# Tuning a nanobody against an acyl carrier protein

The target was an acyl carrier protein from Alphaproteobacteria. Its binding site was mostly helical, with a hydrophobic patch flanked by acidic side chains.

Target sequence: MSTPHKRAMEAVLEAADLDIKVALEERGITDKHSEEADDTILDVAILHAWRIFVRINEAQGLTVDPGLFVDLASELAEDMAEDREQ

Starting nanobody: QVQLQESGGGLVQAGGSLRLSCAASGSHFRFQVMGWYRQAPGKQRELVAAILGRELTIYANSVKGRFTISRDNAANTVYLQMNSLKPEDTAVYYCNVGLGGRGGPSQEYWGQGTQVTVSS

Predicted complex (target, then binder):
Amino acid sequence: MSTPHKRAMEAVLEAADLDIKVALEERGITDKHSEEADDTILDVAILHAWRIFVRINEAQGLTVDPGLFVDLASELAEDMAEDREQ
Amino acid sequence: QVQLQESGGGLVQAGGSLRLSCAASGSHFRFQVMGWYRQAPGKQRELVAAILGRELTIYANSVKGRFTISRDNAANTVYLQMNSLKPEDTAVYYCNVGLGGRGGPSQEYWGQGTQVTVSS
Repeated sequence: MSTPHKRAMEAVLEAADLDIKVALEERGITDKHSEEADDTILDVAILHAWRIFVRINEAQGLTVDPGLFVDLASELAEDMAEDREQ
Repeated sequence: QVQLQESGGGLVQAGGSLRLSCAASGSHFRFQVMGWYRQAPGKQRELVAAILGRELTIYANSVKGRFTISRDNAANTVYLQMNSLKPEDTAVYYCNVGLGGRGGPSQEYWGQGTQVTVSS
């Protein structure tokens, strides 16, 4: 695993902590080690990552590039899925 | 193993609508990133729309408000509803599905796509 990807994911997860807890409750997920829990955490994390991506680009006067974000999010999701299967 | 089957393209007049479908098959459907891309002659392939996880939808600026991506997990299918079509939407449209486990197609795997032609 690349250290930059892990640090980025940890920061997003920390920022999304409350929303993750709410989403798990709404989906009725009590086993936080389940595949359903991992999918839920990823759903919330990706949303927060998108919000951060937009904010940073807008603050710098840049046009938001959706294709770039999708490429980055795909790499993050692959990293999370591979770690889970270990 | 994941297999993708794209359909729904065709010839349509400007202002019309089309609905593209991409059927994904596999023993466990867990795709976290699903998207539609398009490539017009002489242009680079570009993202049109993506759905990430269950809720996040992202659109290219040129299609916001006109196109809607959705998924039907029971049918293992992702859709692109295209309304208010314009001639500049003419392109070959490709589906790509990403991960929710191992075995998704590589980023360089692109099928034949489905042709969308919008006449004025």

The structures and binding outcomes here were all computed, not measured. Residues are numbered sequentially along each chain, not by an antibody scheme.

At the start, the binder's CDR2 residues L52, L56 and I58 covered the target's I46, L47, W50, P66 and F69. Nearby, binder R30 and R54 formed salt bridges with target carboxylates. Each step changed the reference, meaning the best design so far.

## Step 1: L52E

For L52E, predicted binding was far lower. This CDR2 leucine had rested against the target's I46 and F69, and the variant had no reliable docked structure. Burying a carboxylate against hydrophobic side chains was probably too costly.

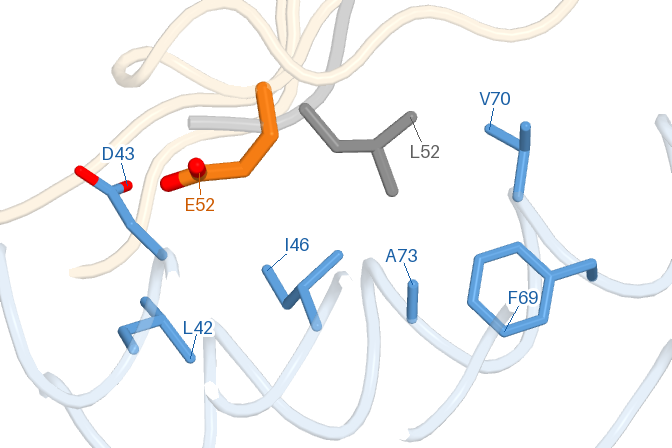
L52E laid onto the earlier pose near target I46, F69 and V70, with the old side chain gray, the new one orange and target residues blue. The close-ups each come from a single predicted structure, whose polar contacts are dashed; some don't hold up in repeat predictions, and the text doesn't count them.

## Step 2: G98R

The binder with G98R was a stronger predicted hit than the reference. The CDR3 glycine had made no lasting contact, whereas arginine formed a salt bridge with target D71 and a hydrogen bond to S74. A long, positive side chain seemed to suit this acidic edge, and the change was kept.

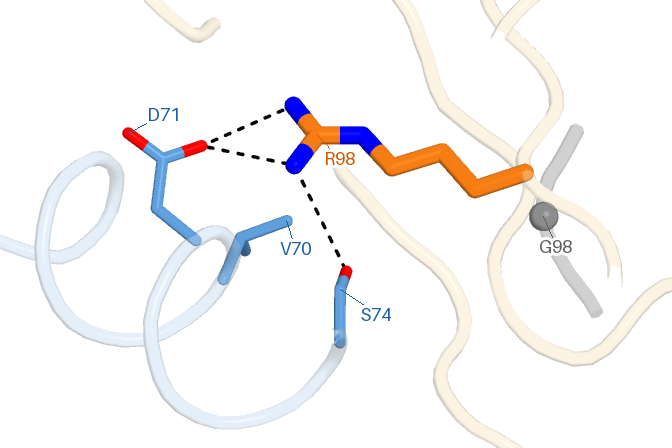
G98R beside target V70, D71 and S74.

## Step 3: R30Y

The binder with R30Y was expected to bind less avidly than the reference. In CDR1, arginine had formed salt bridges with target E35 and D39, while tyrosine lay against D39 and hydrogen-bonded to D43. Binder R102 moved in on E35 and D39, but CDR2 lost some contacts, so the rearrangement apparently did not pay.

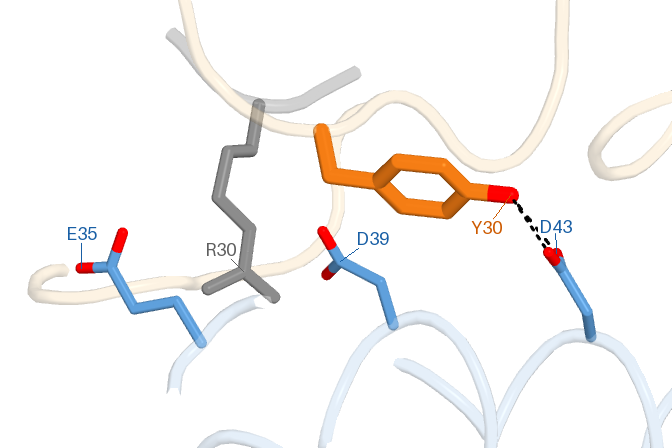
R30Y with target E35, D39 and D43.

## Step 4: L56Q + Y59I + G100L

For L56Q + Y59I + G100L, modelled binding was lower. Glutamine 56 kept target I46 and reached D43 but gave up L47 and W50, and binder R54 lost its salt bridge to D43. Position 59 still only grazed target P66, while the new L100 met S74. Lost hydrophobic cover was a plausible cause, though no change was tested alone.

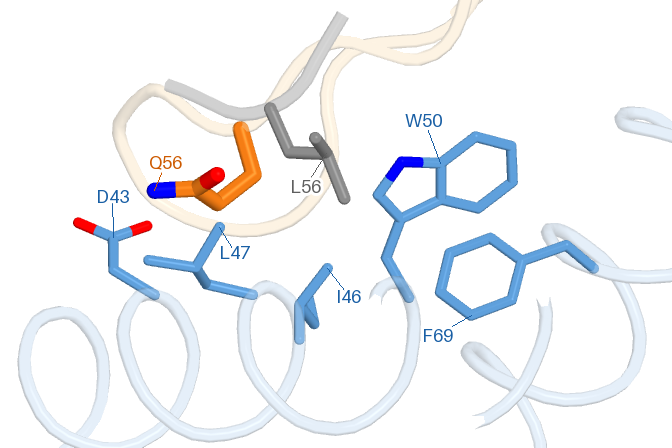
L56Q among target D43, I46, L47, W50 and F69.

## Step 5: L99A

L99A gave a stronger predicted hit and was carried forward. Neither side chain at this CDR3 position held a contact with the target. Elsewhere, binder V33, A50 and R54 settled against target S74, V70 and D43 respectively, suggesting an indirect benefit.

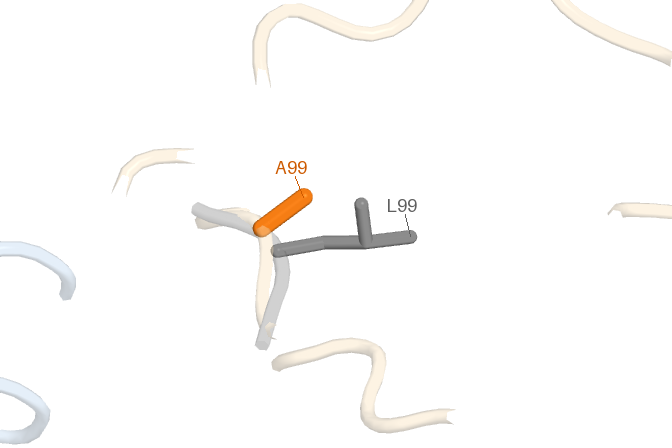
L99A, with no target residue close enough to draw.

## Step 6: G104L

The G104L binder was expected to bind about as avidly as the reference, which stayed in place. Glycine had brushed target E78 and E82, and leucine merely brushed E85. Contacts gained elsewhere, including binder L52 with target A73, brought no net benefit.

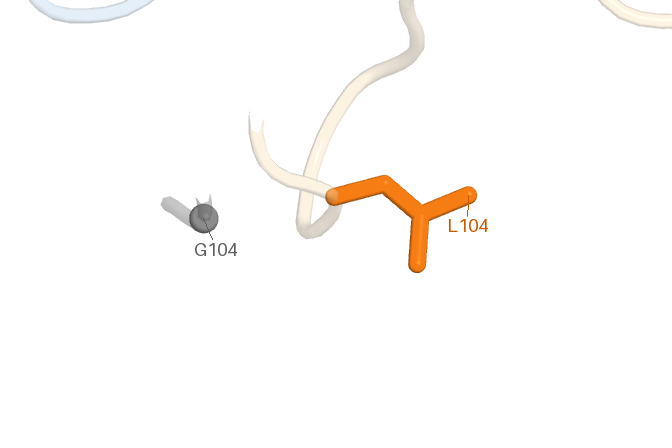
G104L, with the old binder laid onto the new pose and no target residue close enough to draw.

## Step 7: R102K

For R102K, predicted binding was steady, and the change was not kept. The CDR3 arginine had held target E85 through a salt bridge and a backbone hydrogen bond, while lysine hardly reached it. That pairing apparently contributed little.

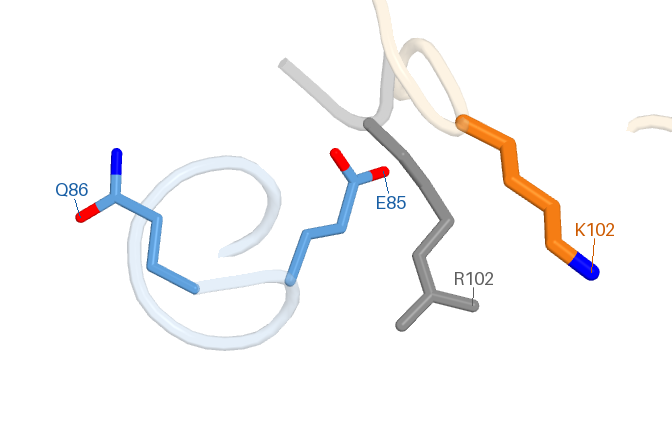
R102K near target E85 and Q86.

## Step 8: R30Q

R30Q made a weaker predicted hit than the reference. Glutamine lost the salt bridge to target D39 and found no replacement. Binder Q32, V33 and L47 also lost packing, consistent with a looser fit.

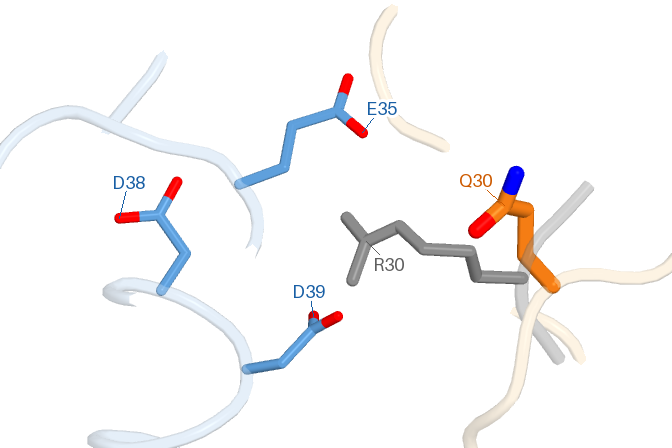
R30Q near target E35, D38 and D39.

## Step 9: V33W + R54Q + I58W

With V33W + R54Q + I58W, the binder was expected to bind far less avidly, and no trustworthy pose emerged. Binder V33 had touched target S74, R54 had paired with D43, and I58 had fitted against W50, P66, F69 and V70. Crowding by the tryptophans or the missing charge could have been responsible.

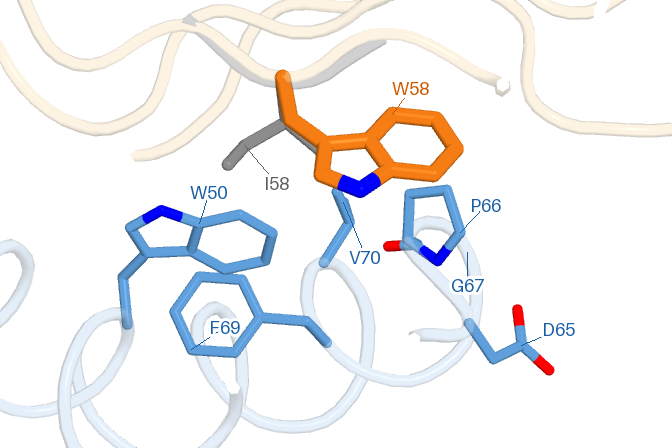
I58W laid onto the earlier pose near target W50, P66, F69 and V70.

## Step 10: R30Q + L52K + I58F

For R30Q + L52K + I58F, computed binding was far lower, again without a dependable pose. R30Q had already hurt alone. The other changes put a charge where leucine had met target I46, F69 and V70, and a ring into the space beside W50. Either could have deepened the loss.

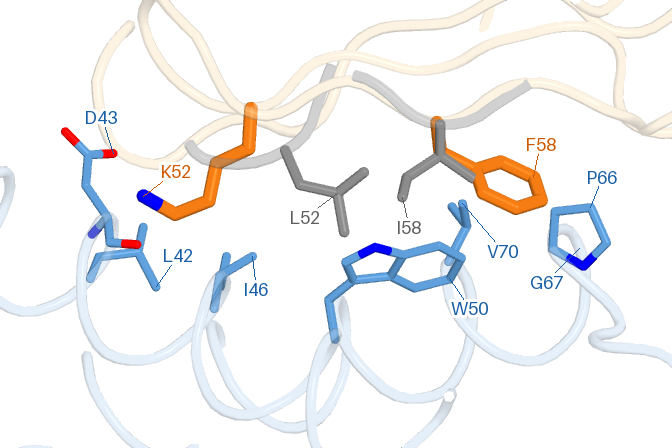
I58F and L52K laid onto the earlier pose near target I46, W50, P66 and V70.

## Step 11: R30I + I58V + G100V

The binder with R30I + I58V + G100V was a stronger predicted hit and became the reference. Isoleucine 30 traded the salt bridge with target D39 for packing against E35, D38 and L42. Valine 58 kept W50 and P66 but released F69 and V70. Valine 100 lay against A77 and E78, where glycine had only skimmed A81.

CDR1 also shifted, with binder F31 meeting target L42, I46 and A77 as binder Q32 and V33 lost contacts. No single change could be credited, but position 30 evidently did not need a charge in this setting.

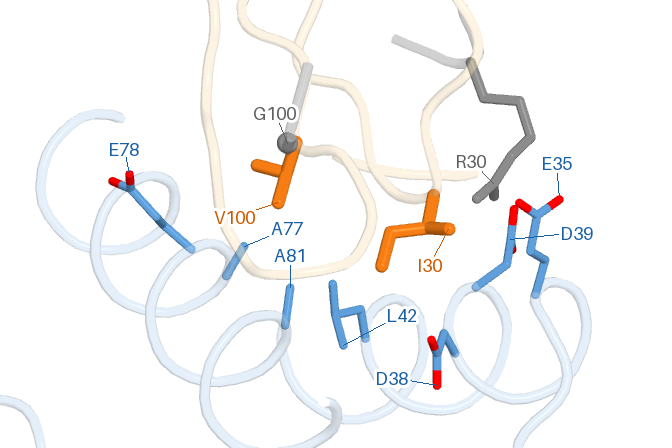
R30I and G100V near target E35, D38, L42, A77 and E78, with the old binder laid onto the new pose.

## Step 12: G103N

The G103N binder was expected to bind less avidly. Like the glycine, asparagine made only glancing contact near target E85. However, binder R102 moved close to the like-charged target R84, and binder R54 lost its salt bridge to D39. Glycine's flexibility may have helped CDR3 sit well.

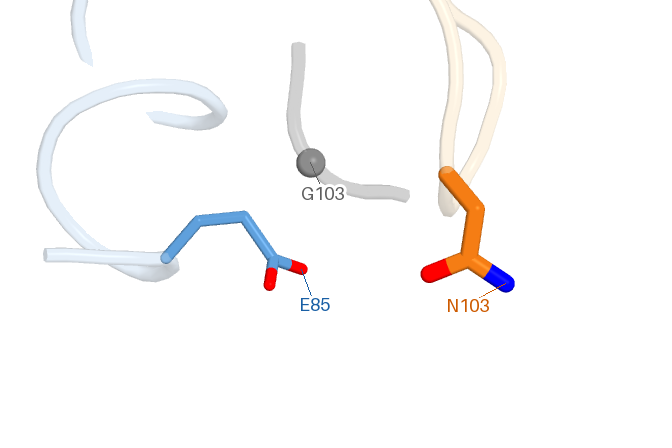
G103N near target E85, with the old binder laid onto the new pose.

## Step 13: H28G

For H28G, predicted binding was far lower. Neither residue at this CDR1 position had a stable target contact, although binder R54 lost its salt bridge to target D39. The contacts did not explain so large a drop.

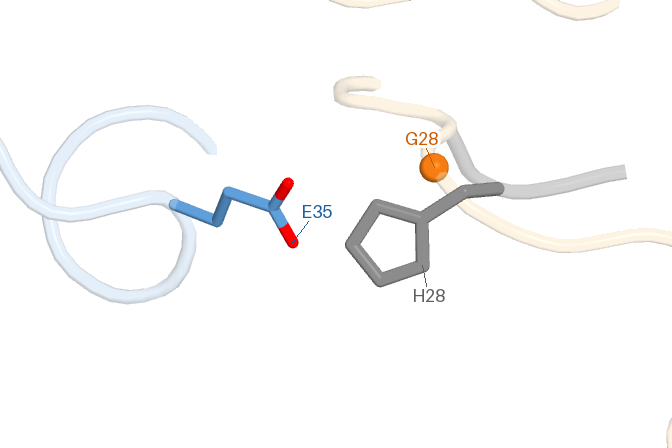
H28G near target E35.

## Step 14: H28R + S106H

H28R + S106H gave a weaker predicted hit. Position 28 remained out of steady contact. In CDR3, histidine 106 still lay against target E78 but lacked serine's hydrogen bond to it. Binder G103 gained a backbone hydrogen bond to target E85, while the bridge from binder R54 to D39 disappeared again.

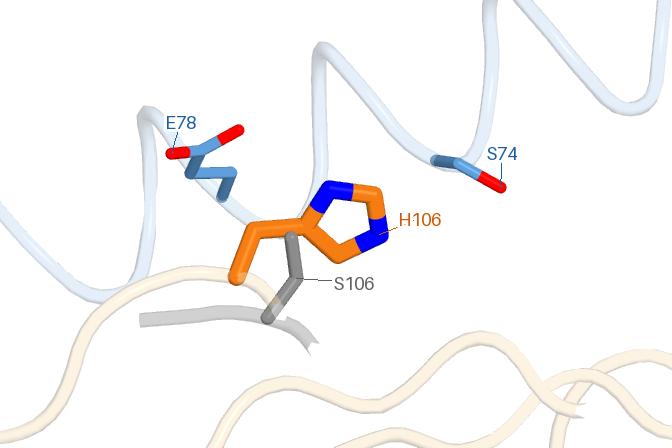
S106H beside target S74 and E78.

## Step 15: L52Y + R102H

With L52Y + R102H, the binder was expected to bind far less avidly, and it could not be placed with confidence. Tyrosine may have been too bulky for leucine's spot against target I46, F69 and V70. Histidine also replaced an arginine that by then formed salt bridges with target D38 and E85, so the cause was ambiguous.

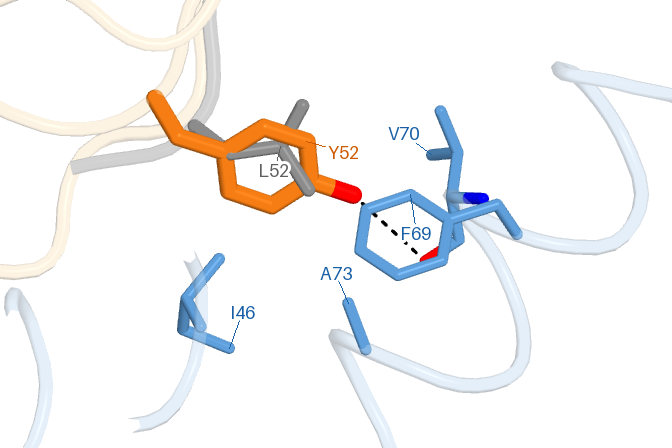
L52Y among target I46, F69, V70 and A73.

## Step 16: F29A + S106L

For F29A + S106L, modelled binding was higher, and both changes were kept. Position 29 in CDR1 had no persistent contact before or after. Serine 106 had engaged only target E78, whereas leucine lay across S74 and E78, with a backbone hydrogen bond to E78. Binder R98 also regained its hydrogen bond to S74. Broader packing plausibly helped, though F29A may have contributed.

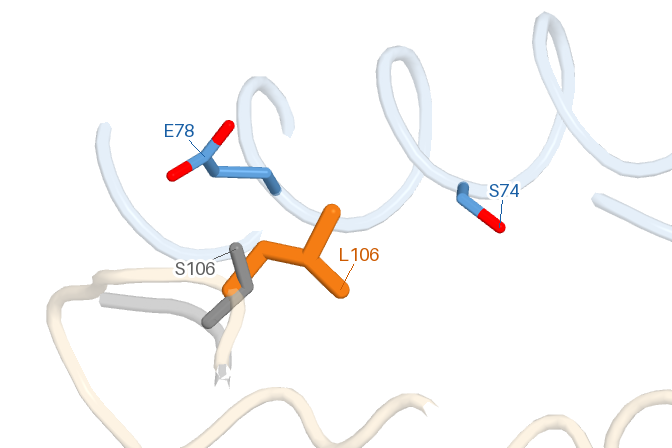
S106L beside target S74 and E78.

## Step 17: R54L + P105Y

The binder with R54L + P105Y was a far weaker predicted hit. Leucine 54 kept the backbone hydrogen bond to target D43 but lost the salt bridge to D39, and binder H28 and I30 slipped off target E35. Position 105 only skimmed target E78 either way. Arginine 54 therefore seemed valuable despite lying near the target's positive R27, although P105Y could also have distorted CDR3.

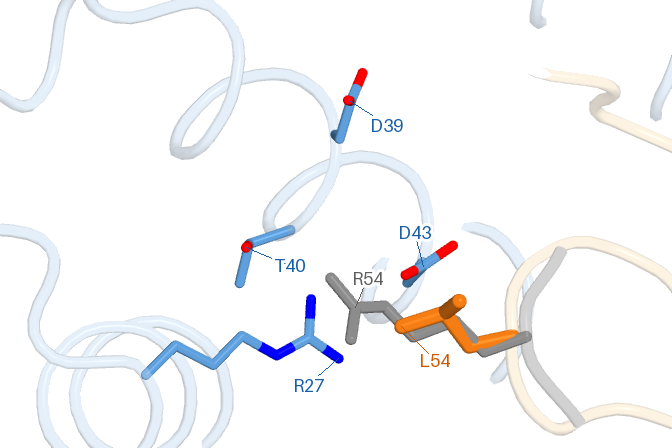
R54L near target R27, D39 and D43.

## Step 18: R98T

The R98T binder was expected to bind less avidly. Threonine lost the salt bridge to target D71 and the hydrogen bond to S74, which it now scarcely reached. Like the original glycine, it probably lacked the length and charge this spot favored.

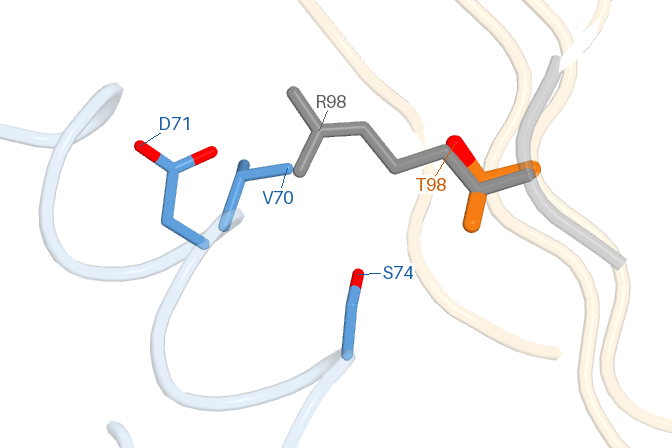
R98T near target V70, D71 and S74.

## Step 19: L52F + G104I

For L52F + G104I, predicted binding was far lower. Phenylalanine kept leucine's contacts with target I46, F69 and V70 and added A73, while isoleucine 104 lost glycine's faint contacts. Binder R54 and R98 lost their hydrogen bonds to target D43 and S74. The ring may have wedged the interface apart, though G104I could have shared the blame.

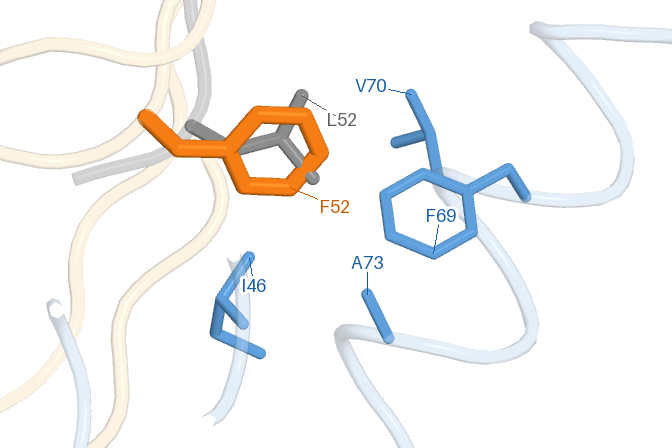
L52F among target I46, F69, V70 and A73.

## What this target wants from a binder

The best design came from step 16 and carried F29A + R30I + I58V + G98R + L99A + G100V + S106L. It was predicted to bind far better than the starting nanobody, with a confidently modelled interface.

Final nanobody: QVQLQESGGGLVQAGGSLRLSCAASGSHAIFQVMGWYRQAPGKQRELVAAILGRELTVYANSVKGRFTISRDNAANTVYLQMNSLKPEDTAVYYCNVRAVGRGGPLQEYWGQGTQVTVSS

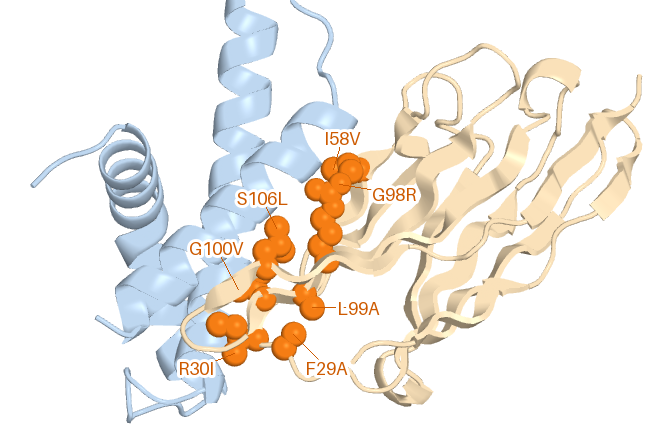
The final complex, with the target pale blue, the binder pale orange and side chains that differ from the start as orange spheres.

The predictions favored modest aliphatic side chains at binder positions 52, 56 and 58, covering the target's patch around I46, W50, P66 and F69. Binder I30 and F31 extended that cover toward target L42, while V100 and L106 lay along the target helix from S74 to E78.

At the acidic edges, the models favored arginine at binder 98, facing target D71 and S74, and probably at 54, facing D39 and D43. Binder R102 reached target D38 and E85, though lysine had been tolerated earlier. Keeping binder H28, which finally hydrogen-bonded to target E35, was also favored, as were the small A99 and G103.

The predictions argued most clearly against a charge at binder 52. Designs with aromatic rings at 52 or 58, or glutamine at 56, also fared worse, though always alongside other changes.